Nanobody mutants against Cx9C motif-containing protein 4

The target is the mitochondrial Cx9C motif-containing protein 4 from Agaricomycetes.

Target sequence: MSDTVRSCHAEARTLGSCLDANAYRPDKCDKLVKALYLCCDEMYKKGGRGAESSACPMQSVVERWLKRHTDADVDSRG

Starting nanobody, numbered sequentially rather than by an antibody scheme: QVQLVESGGGLVQPGGSLRLSCAASGFFFRIYRMNWVRQPPGKGLEWVSDIPPFSKKTTYADSVEGRFTIIRDNDKKMVYLQMTSLKTEDTAVYYCARGTIVYDSGRDLEDLKYEGQGTQVTVSS

This is the structural model for those sequences.
């Protein structure tokens, strides 16, 4: 999509579909959660303090989550 | 625009029951954890309960555990709080709040988005 600032709606939609399909195993959707949060982080960093999207949690939530999970693929290796 | 509209509050005697409702719109409801928070008279907000997108592993504040049940309906974009065994200490304005996405709990009040006017619950004999 050619938006100046990403809205992350596609990522949110994809995550929603995954959660619908995996109601008893939401951990199967973990990569999509990370993808949405990465999109939201980019939106906030490029859009400044006024940026927002209905697809994204608050910036503080996104930053905290990503800090915990930037190393999440291999926490034991780090 | 995130919109959260709470209803169902009222006056009830101690030991009574009440069911609060929250109508949500303006966001991708089914990917968000949803919360109830409350503000007792003259006090700050306190977190009450959290429900993930798929209704497993609901959590509650110690003061309400066993008495309150959080429920959601993703198709109707509704959140409910079923309250039983109400106590005078439960008197507060109750707010529905949008939380974080998926697995992180929603206990940190700074992470919650509450836009509604709330619904008053008064427990008095």
């Amino acid at each position: 999509m050619s938006d100046t600032v990403r809205s992350c709606h596609a990522e949110a939609r994809t995550l929603g579909s995954c959660l619908d399909a995996n109601a008893y195993r939401p951990d199967k959707c973990d990569k999509l959660v990370k993808a949405l949060y990465l999109c939201c982080d980019e939106m906030y960093k490029k859009g400044g303090r006024g940026a927002e999207s209905s697809a994204c949690p608050m910036q503080s939530v996104v930053e905290r989550w990503l800090k915990r999970h930037t190393d999440a693929d291999v926490d034991s290796r780090g | 625009q995130v919109q959260l509209v709470e209803s169902g509050g009222g006056l009830v005697q101690p030991g009574g029951s009440l069911r609060l409702s929250c109508a949500a719109s303006g966001f991708f409801f089914r990917i968000y954890r949803m919360n109830w928070v409350r503000q007792p008279p003259g006090k700050g907000l306190e977190w009450v309960s959290d429900i993930p997108p798929f209704s497993k592993k609901t959590t509650y504040a110690d003061s309400v555990e066993g008495r309150f049940t959080i429920i959601r309906d993703n198709d109707k974009k509704m959140v409910y709080l079923q309250m039983t065994s109400l106590k005078t200490e439960d008197t507060a304005v109750y707010y529905c709040a949008r939380g974080t996405i998926v697995y992180d709990s929603g206990r940190d009040l700074e992470d919650l988005k509450y836009e509604g006017q709330g619904t008053q619950v008064t427990v008095s004999s």

Every structure here is modelled, and every verdict on binding is a prediction drawn from those models, not a measurement.

1. True or false: relative to the starting design, our baseline, G26->Y is predicted to favor binding. False; it comes out about the same. The binder's G26 only grazes target S54, and the tyrosine has no reliably modelled position. Nothing suggests that a ring helps at this edge of the interface, so G26 stays.

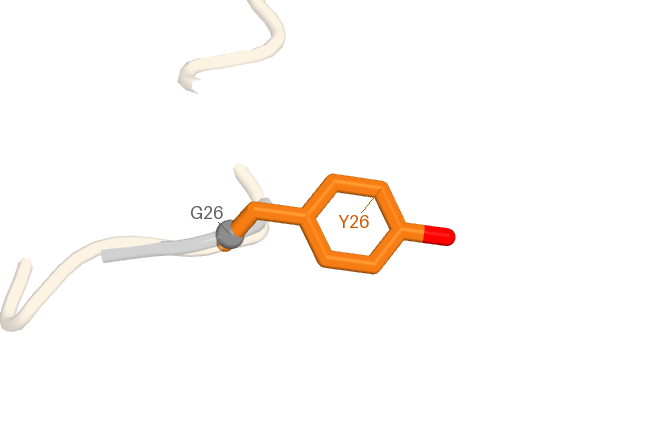
G26->Y, with the old residue in gray and the new in orange; target residues, blue in the close-ups, are too distant to be drawn here. Dashes in these pictures mark polar contacts in a single prediction; only those that persist from model to model count as bonds in the text.

2. Is the R30->Y mutant predicted to bind better than the baseline, worse, or the same? About the same. The binder's R30 lies against target D20 and forms a salt bridge with it. Tyrosine rests on target G16 instead, while binder Y103 picks up target V33. The new packing may offset the lost charge pair, and the baseline keeps R30.

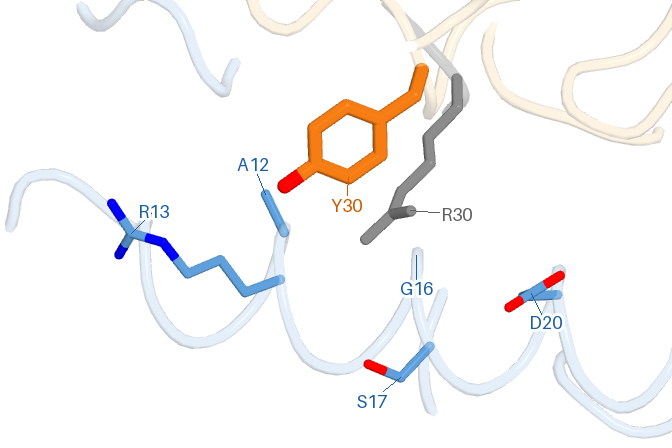
R30->Y beside target A12, R13, G16, S17 and D20.

3. Can you tell me whether Y103->S loses or gains predicted affinity against the baseline? Neither, to any clear degree. The binder's Y103 leans on target P26 and hydrogen-bonds to the backbone of P26 and D27. Serine merely brushes target W65, and the backbone of binder I101 loses its hydrogen bond to target Y37. The contacts do not explain why these losses cost so little. Y103 is retained.

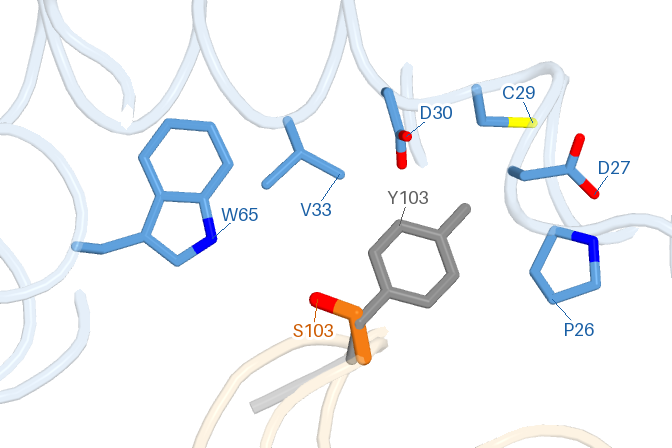
Y103->S with target P26, D27, D30, V33 and W65.

4. True or false: I101->P and K113D's charge reversal, K113->D, made together, are expected to favor binding over the baseline. True. At binder position 101, proline keeps isoleucine's contacts with target L36, Y37 and P57, though the backbone hydrogen bond to Y37 goes. The binder's K113 has no lasting partner, whereas aspartate sits against target M58 and hydrogen-bonds to its backbone. Elsewhere, binder V102 and Y103 gain packing with target L15 and V33 respectively, binder E110 forms a salt bridge with target R64, and binder T100 and D111 let go of target V61. This mutant cannot tell us which mutation deserves the credit. Both enter the baseline.

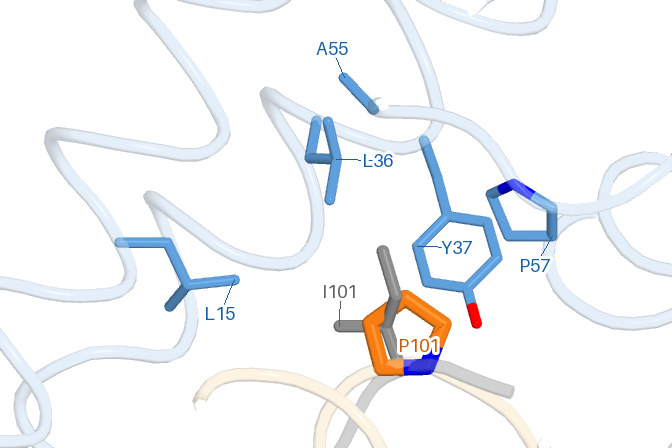
I101->P among target L15, L36, Y37, A55 and P57.

5. Is predicted binding with F28->W better, worse, or the same as the baseline's? Worse. The binder's F28 nestles among target H9, A12 and R13 on a helix and A55 on a loop. Tryptophan cannot be placed with confidence, so we can only infer that its double ring is too large for that space. F28 stays.

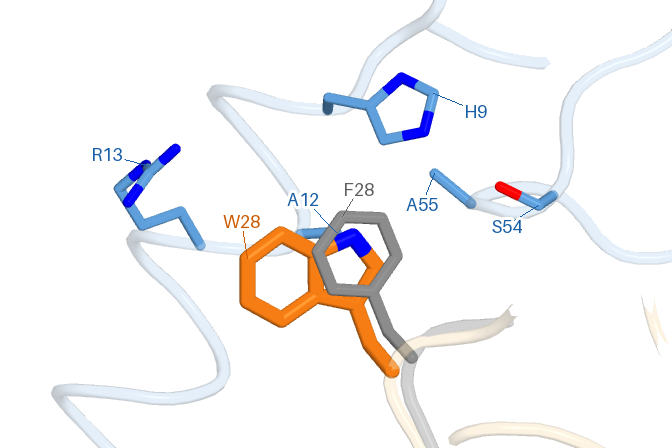
F28->W with target H9, A12, R13, S54 and A55.

6. Does P101->N gain or lose affinity relative to the baseline? It is predicted to lose. The binder's P101 meets a largely nonpolar patch of target L36, Y37 and P57, and the model leaves asparagine's position uncertain. Burying a polar amide without hydrogen-bond partners is costly, which may be the trouble here. The baseline is unchanged.

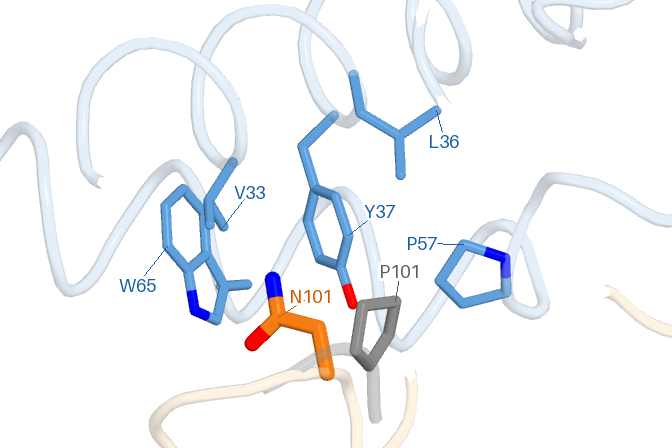
P101->N near target V33, L36, Y37, P57 and W65.

7. True or false: compared with the baseline, I31->R would favor binding in the model. False; predicted binding is far worse. The binder's I31 lies along the hydrophobic face of a target helix, touching A12, L15 and L19. Arginine finds no dependable placement, and its long, charged side chain probably suits that greasy surface poorly. I31 is kept.

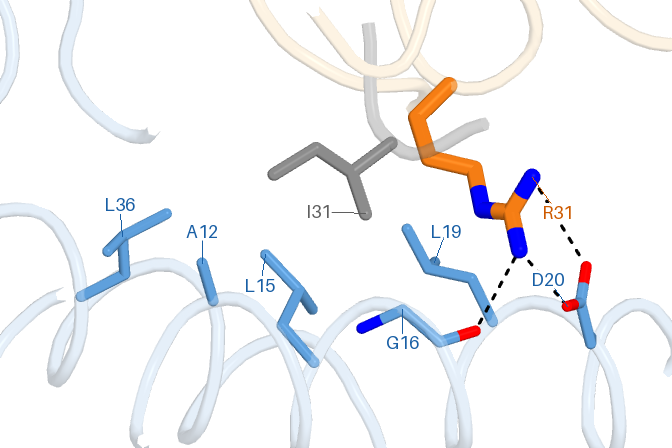
I31->R facing target A12, L15, G16, L19, D20 and L36.

8. Would you expect Y114->R to bind better than the baseline, worse, or the same? Worse, by the prediction. The binder's Y114 rests against target M58, while the arginine's contacts remain unresolved. Aromatic rings pair well with methionine, and a charged group is plausibly a poor substitute. The baseline holds on to Y114.

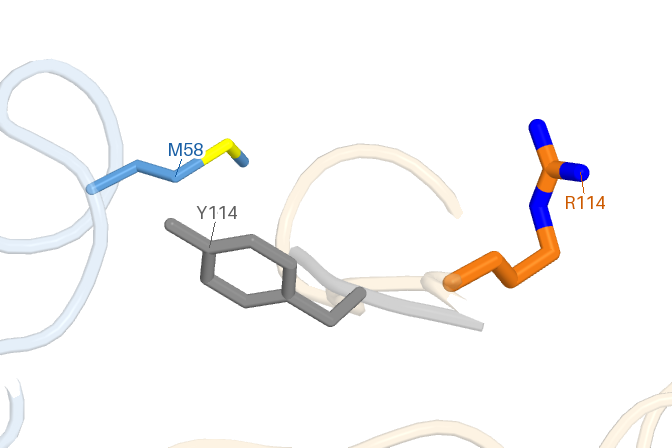
Y114->R next to target M58.

9. Who can tell me whether S55->D loses or gains affinity against the baseline? It gains predicted affinity. The binder's S55 makes no consistent contact with the target. Aspartate settles against target Y24, and its backbone hydrogen-bonds to the backbone of target A23. Neither contact needs a negative charge, so the benefit may come from how the binder's loop meets the target's. D55 joins the baseline.

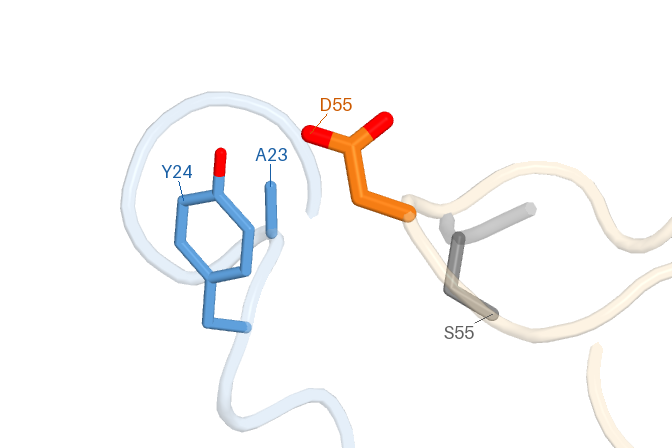
S55->D alongside target A23 and Y24.

10. True or false: I31->V is predicted to favor binding relative to this baseline. False; it strongly disfavors it. Valine, one carbon shorter, still reaches target L15 and L19 but gives up isoleucine's contact with A12. Binder Y32 gains packing with target P57, which does not make up the difference. Taken with the arginine mutant, this suggests that position 31 needs reach as well as hydrophobicity. I31 remains.

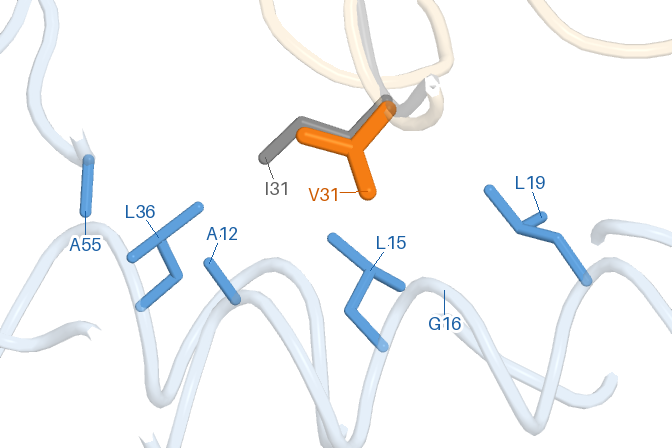
I31->V among target A12, L15, G16, L19, L36 and A55.

11. With D55 now in the baseline, is F28->W better, worse, or the same for predicted binding? Far worse. The binder's F28 still touches target H9, A12, R13 and A55, and tryptophan again has no well-defined position. A loss in two backgrounds strengthens the inference that the site has too little room for the larger ring. The mutation is dropped.

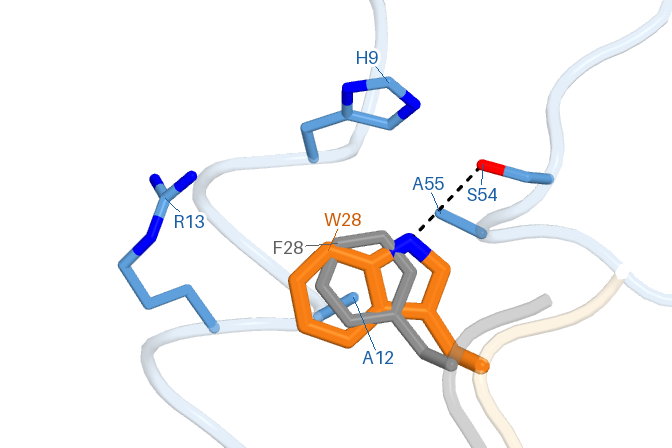
F28->W surrounded by target H9, A12, R13, S54 and A55.

12. Does Y32->F lose or gain computed affinity compared with the baseline? It gains. In the baseline, binder Y32 only skims target A55, C56 and P57, whereas phenylalanine sits against P57. Binder R30 also gains contact with target L19, and binder T100 gains target V61 as binder D113 loses it. Removing the hydroxyl may let the ring seat more closely on the proline. F32 is carried forward.

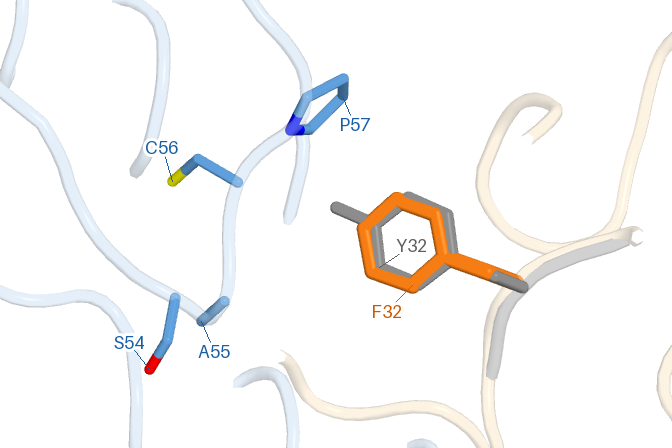
Y32->F beside target S54, A55, C56 and P57.

13. True or false: relative to the baseline, D55->R would favor binding. True, as modelled. Arginine preserves aspartate's backbone hydrogen bond to target A23 and its contact with Y24, and adds packing against A23. Binder D113 also regains target V61. Since aspartate outranks serine and the opposite charge ranks higher still, covering this target loop probably matters more than the sign of the charge. R55 goes into the baseline.

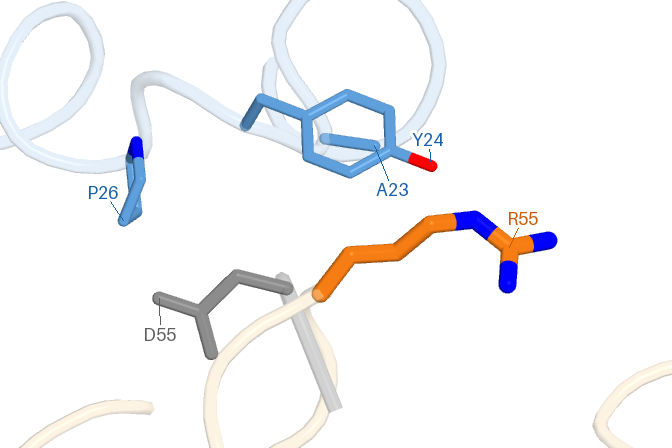
D55->R with target A23, Y24 and P26.

14. Is the F54->L mutant a better binder than the baseline, a worse one, or the same? It is predicted to be far worse. The binder's F54 lies against target P26, but leucine contacts target L19 and D20 instead. Its neighbor R55 loses the hydrogen bond to target A23 and the packing with A23 and Y24, while binder R30 adds a contact with target G16. The ring seems to hold this binder loop where R55 can engage, and F54 stays.

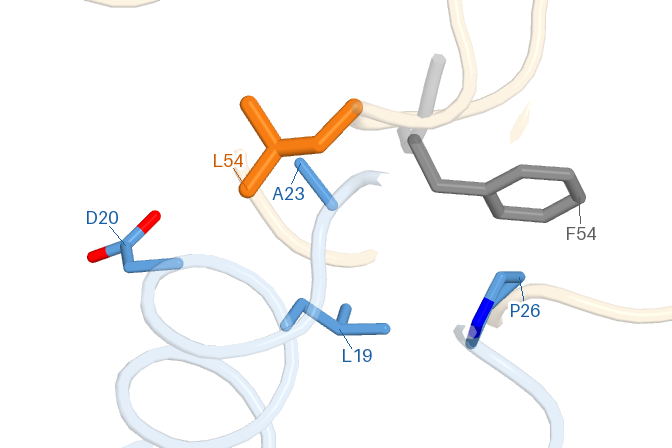
F54->L near target L19, D20, A23 and P26.

15. Would you say P101->W gains or loses affinity against the baseline? The prediction is a large loss. Tryptophan touches target Y37 and makes a backbone hydrogen bond to it, but forfeits proline's contacts with L36 and P57. Binder V102 also leaves target L15, and binder R55 and D104 lose their hydrogen bonds to target A23 and W65 respectively. Such scattered losses suggest that the bulky ring props the interface apart. The mutation is not kept.

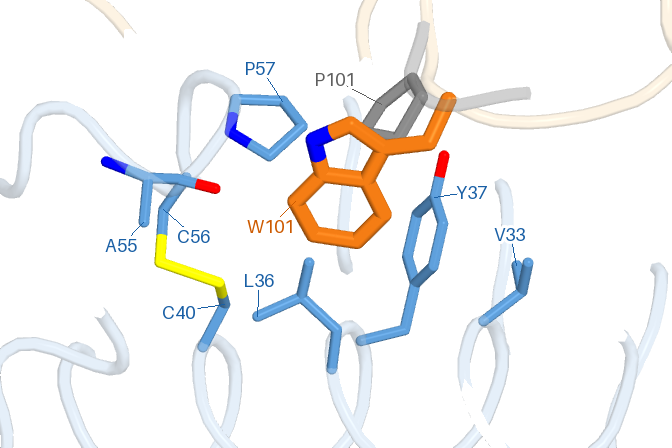
P101->W among target V33, L36, Y37, C40, C56 and P57.

16. True or false: P101->I, a return to the starting residue, is predicted to favor binding over the baseline. True. Isoleucine covers target L36, Y37 and P57 as proline does, and restores the backbone hydrogen bond to Y37; proline has no backbone NH to donate. Binder D104 also gains a hydrogen bond to target H69. A medium-sized nonpolar side chain with a free backbone NH appears to suit the site. This hints that K113->D drives the gain in mutant 4, although the background has since changed. I101 is adopted.

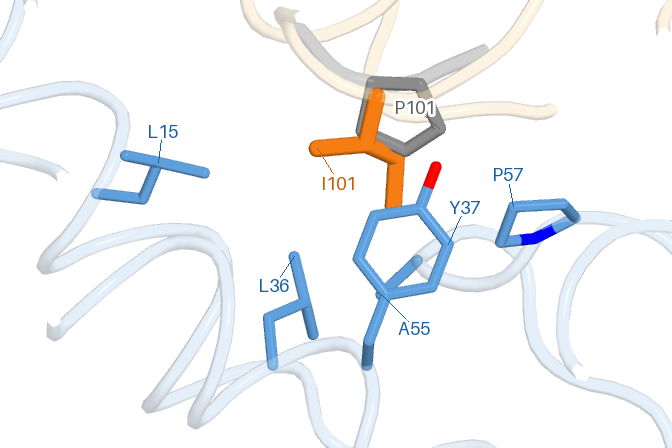
P101->I with target L15, L36, Y37, A55 and P57.

Mutant 16 is the best design overall, with a confidently modelled interface and far better predicted binding than the start. It differs from the start by Y32->F, S55->R and K113->D.

Final sequence: QVQLVESGGGLVQPGGSLRLSCAASGFFFRIFRMNWVRQPPGKGLEWVSDIPPFRKKTTYADSVEGRFTIIRDNDKKMVYLQMTSLKTEDTAVYYCARGTIVYDSGRDLEDLDYEGQGTQVTVSS

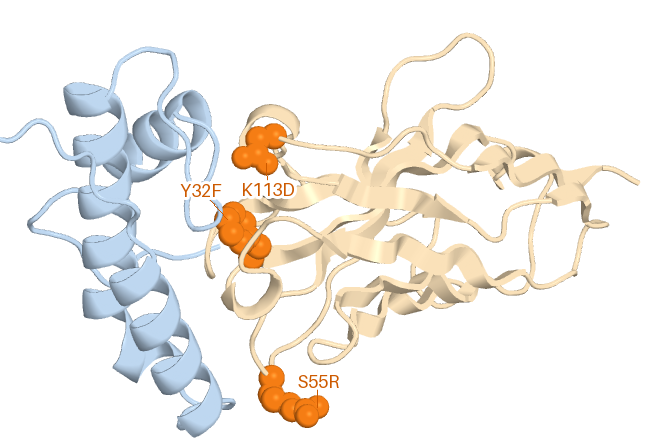
The whole final complex, with the target in pale blue, the binder in pale orange and the changed side chains F32, R55 and D113 as orange spheres.

So what does this target want from a binder? The predictions favor closely fitted nonpolar side chains: phenylalanine at binder position 28 against target H9, A12, R13 and A55, isoleucine at 31 against target A12 and L15, and isoleucine at 101 against target L36, Y37 and P57. They also favor rings on the target's prolines and methionine, with binder F32 on P57, F54 on P26 and Y114 on M58.

Around these, the predictions favor hydrogen bonds to the target's loop backbone, from binder R55 to A23 and probably from binder D113 to M58. In the final model, binder D104, D108, E110 and D111 form salt bridges with target R64 or R68, though no mutant tests their worth. Binder positions 26, 30 and 103 each tolerate the one replacement tried, without benefit.

The changes to avoid in the binder, by these predictions, are tryptophan at 28 or 101, polar or charged side chains on the nonpolar contacts at 31, 101 and 114, and even modest-looking swaps such as valine at 31 or leucine at 54.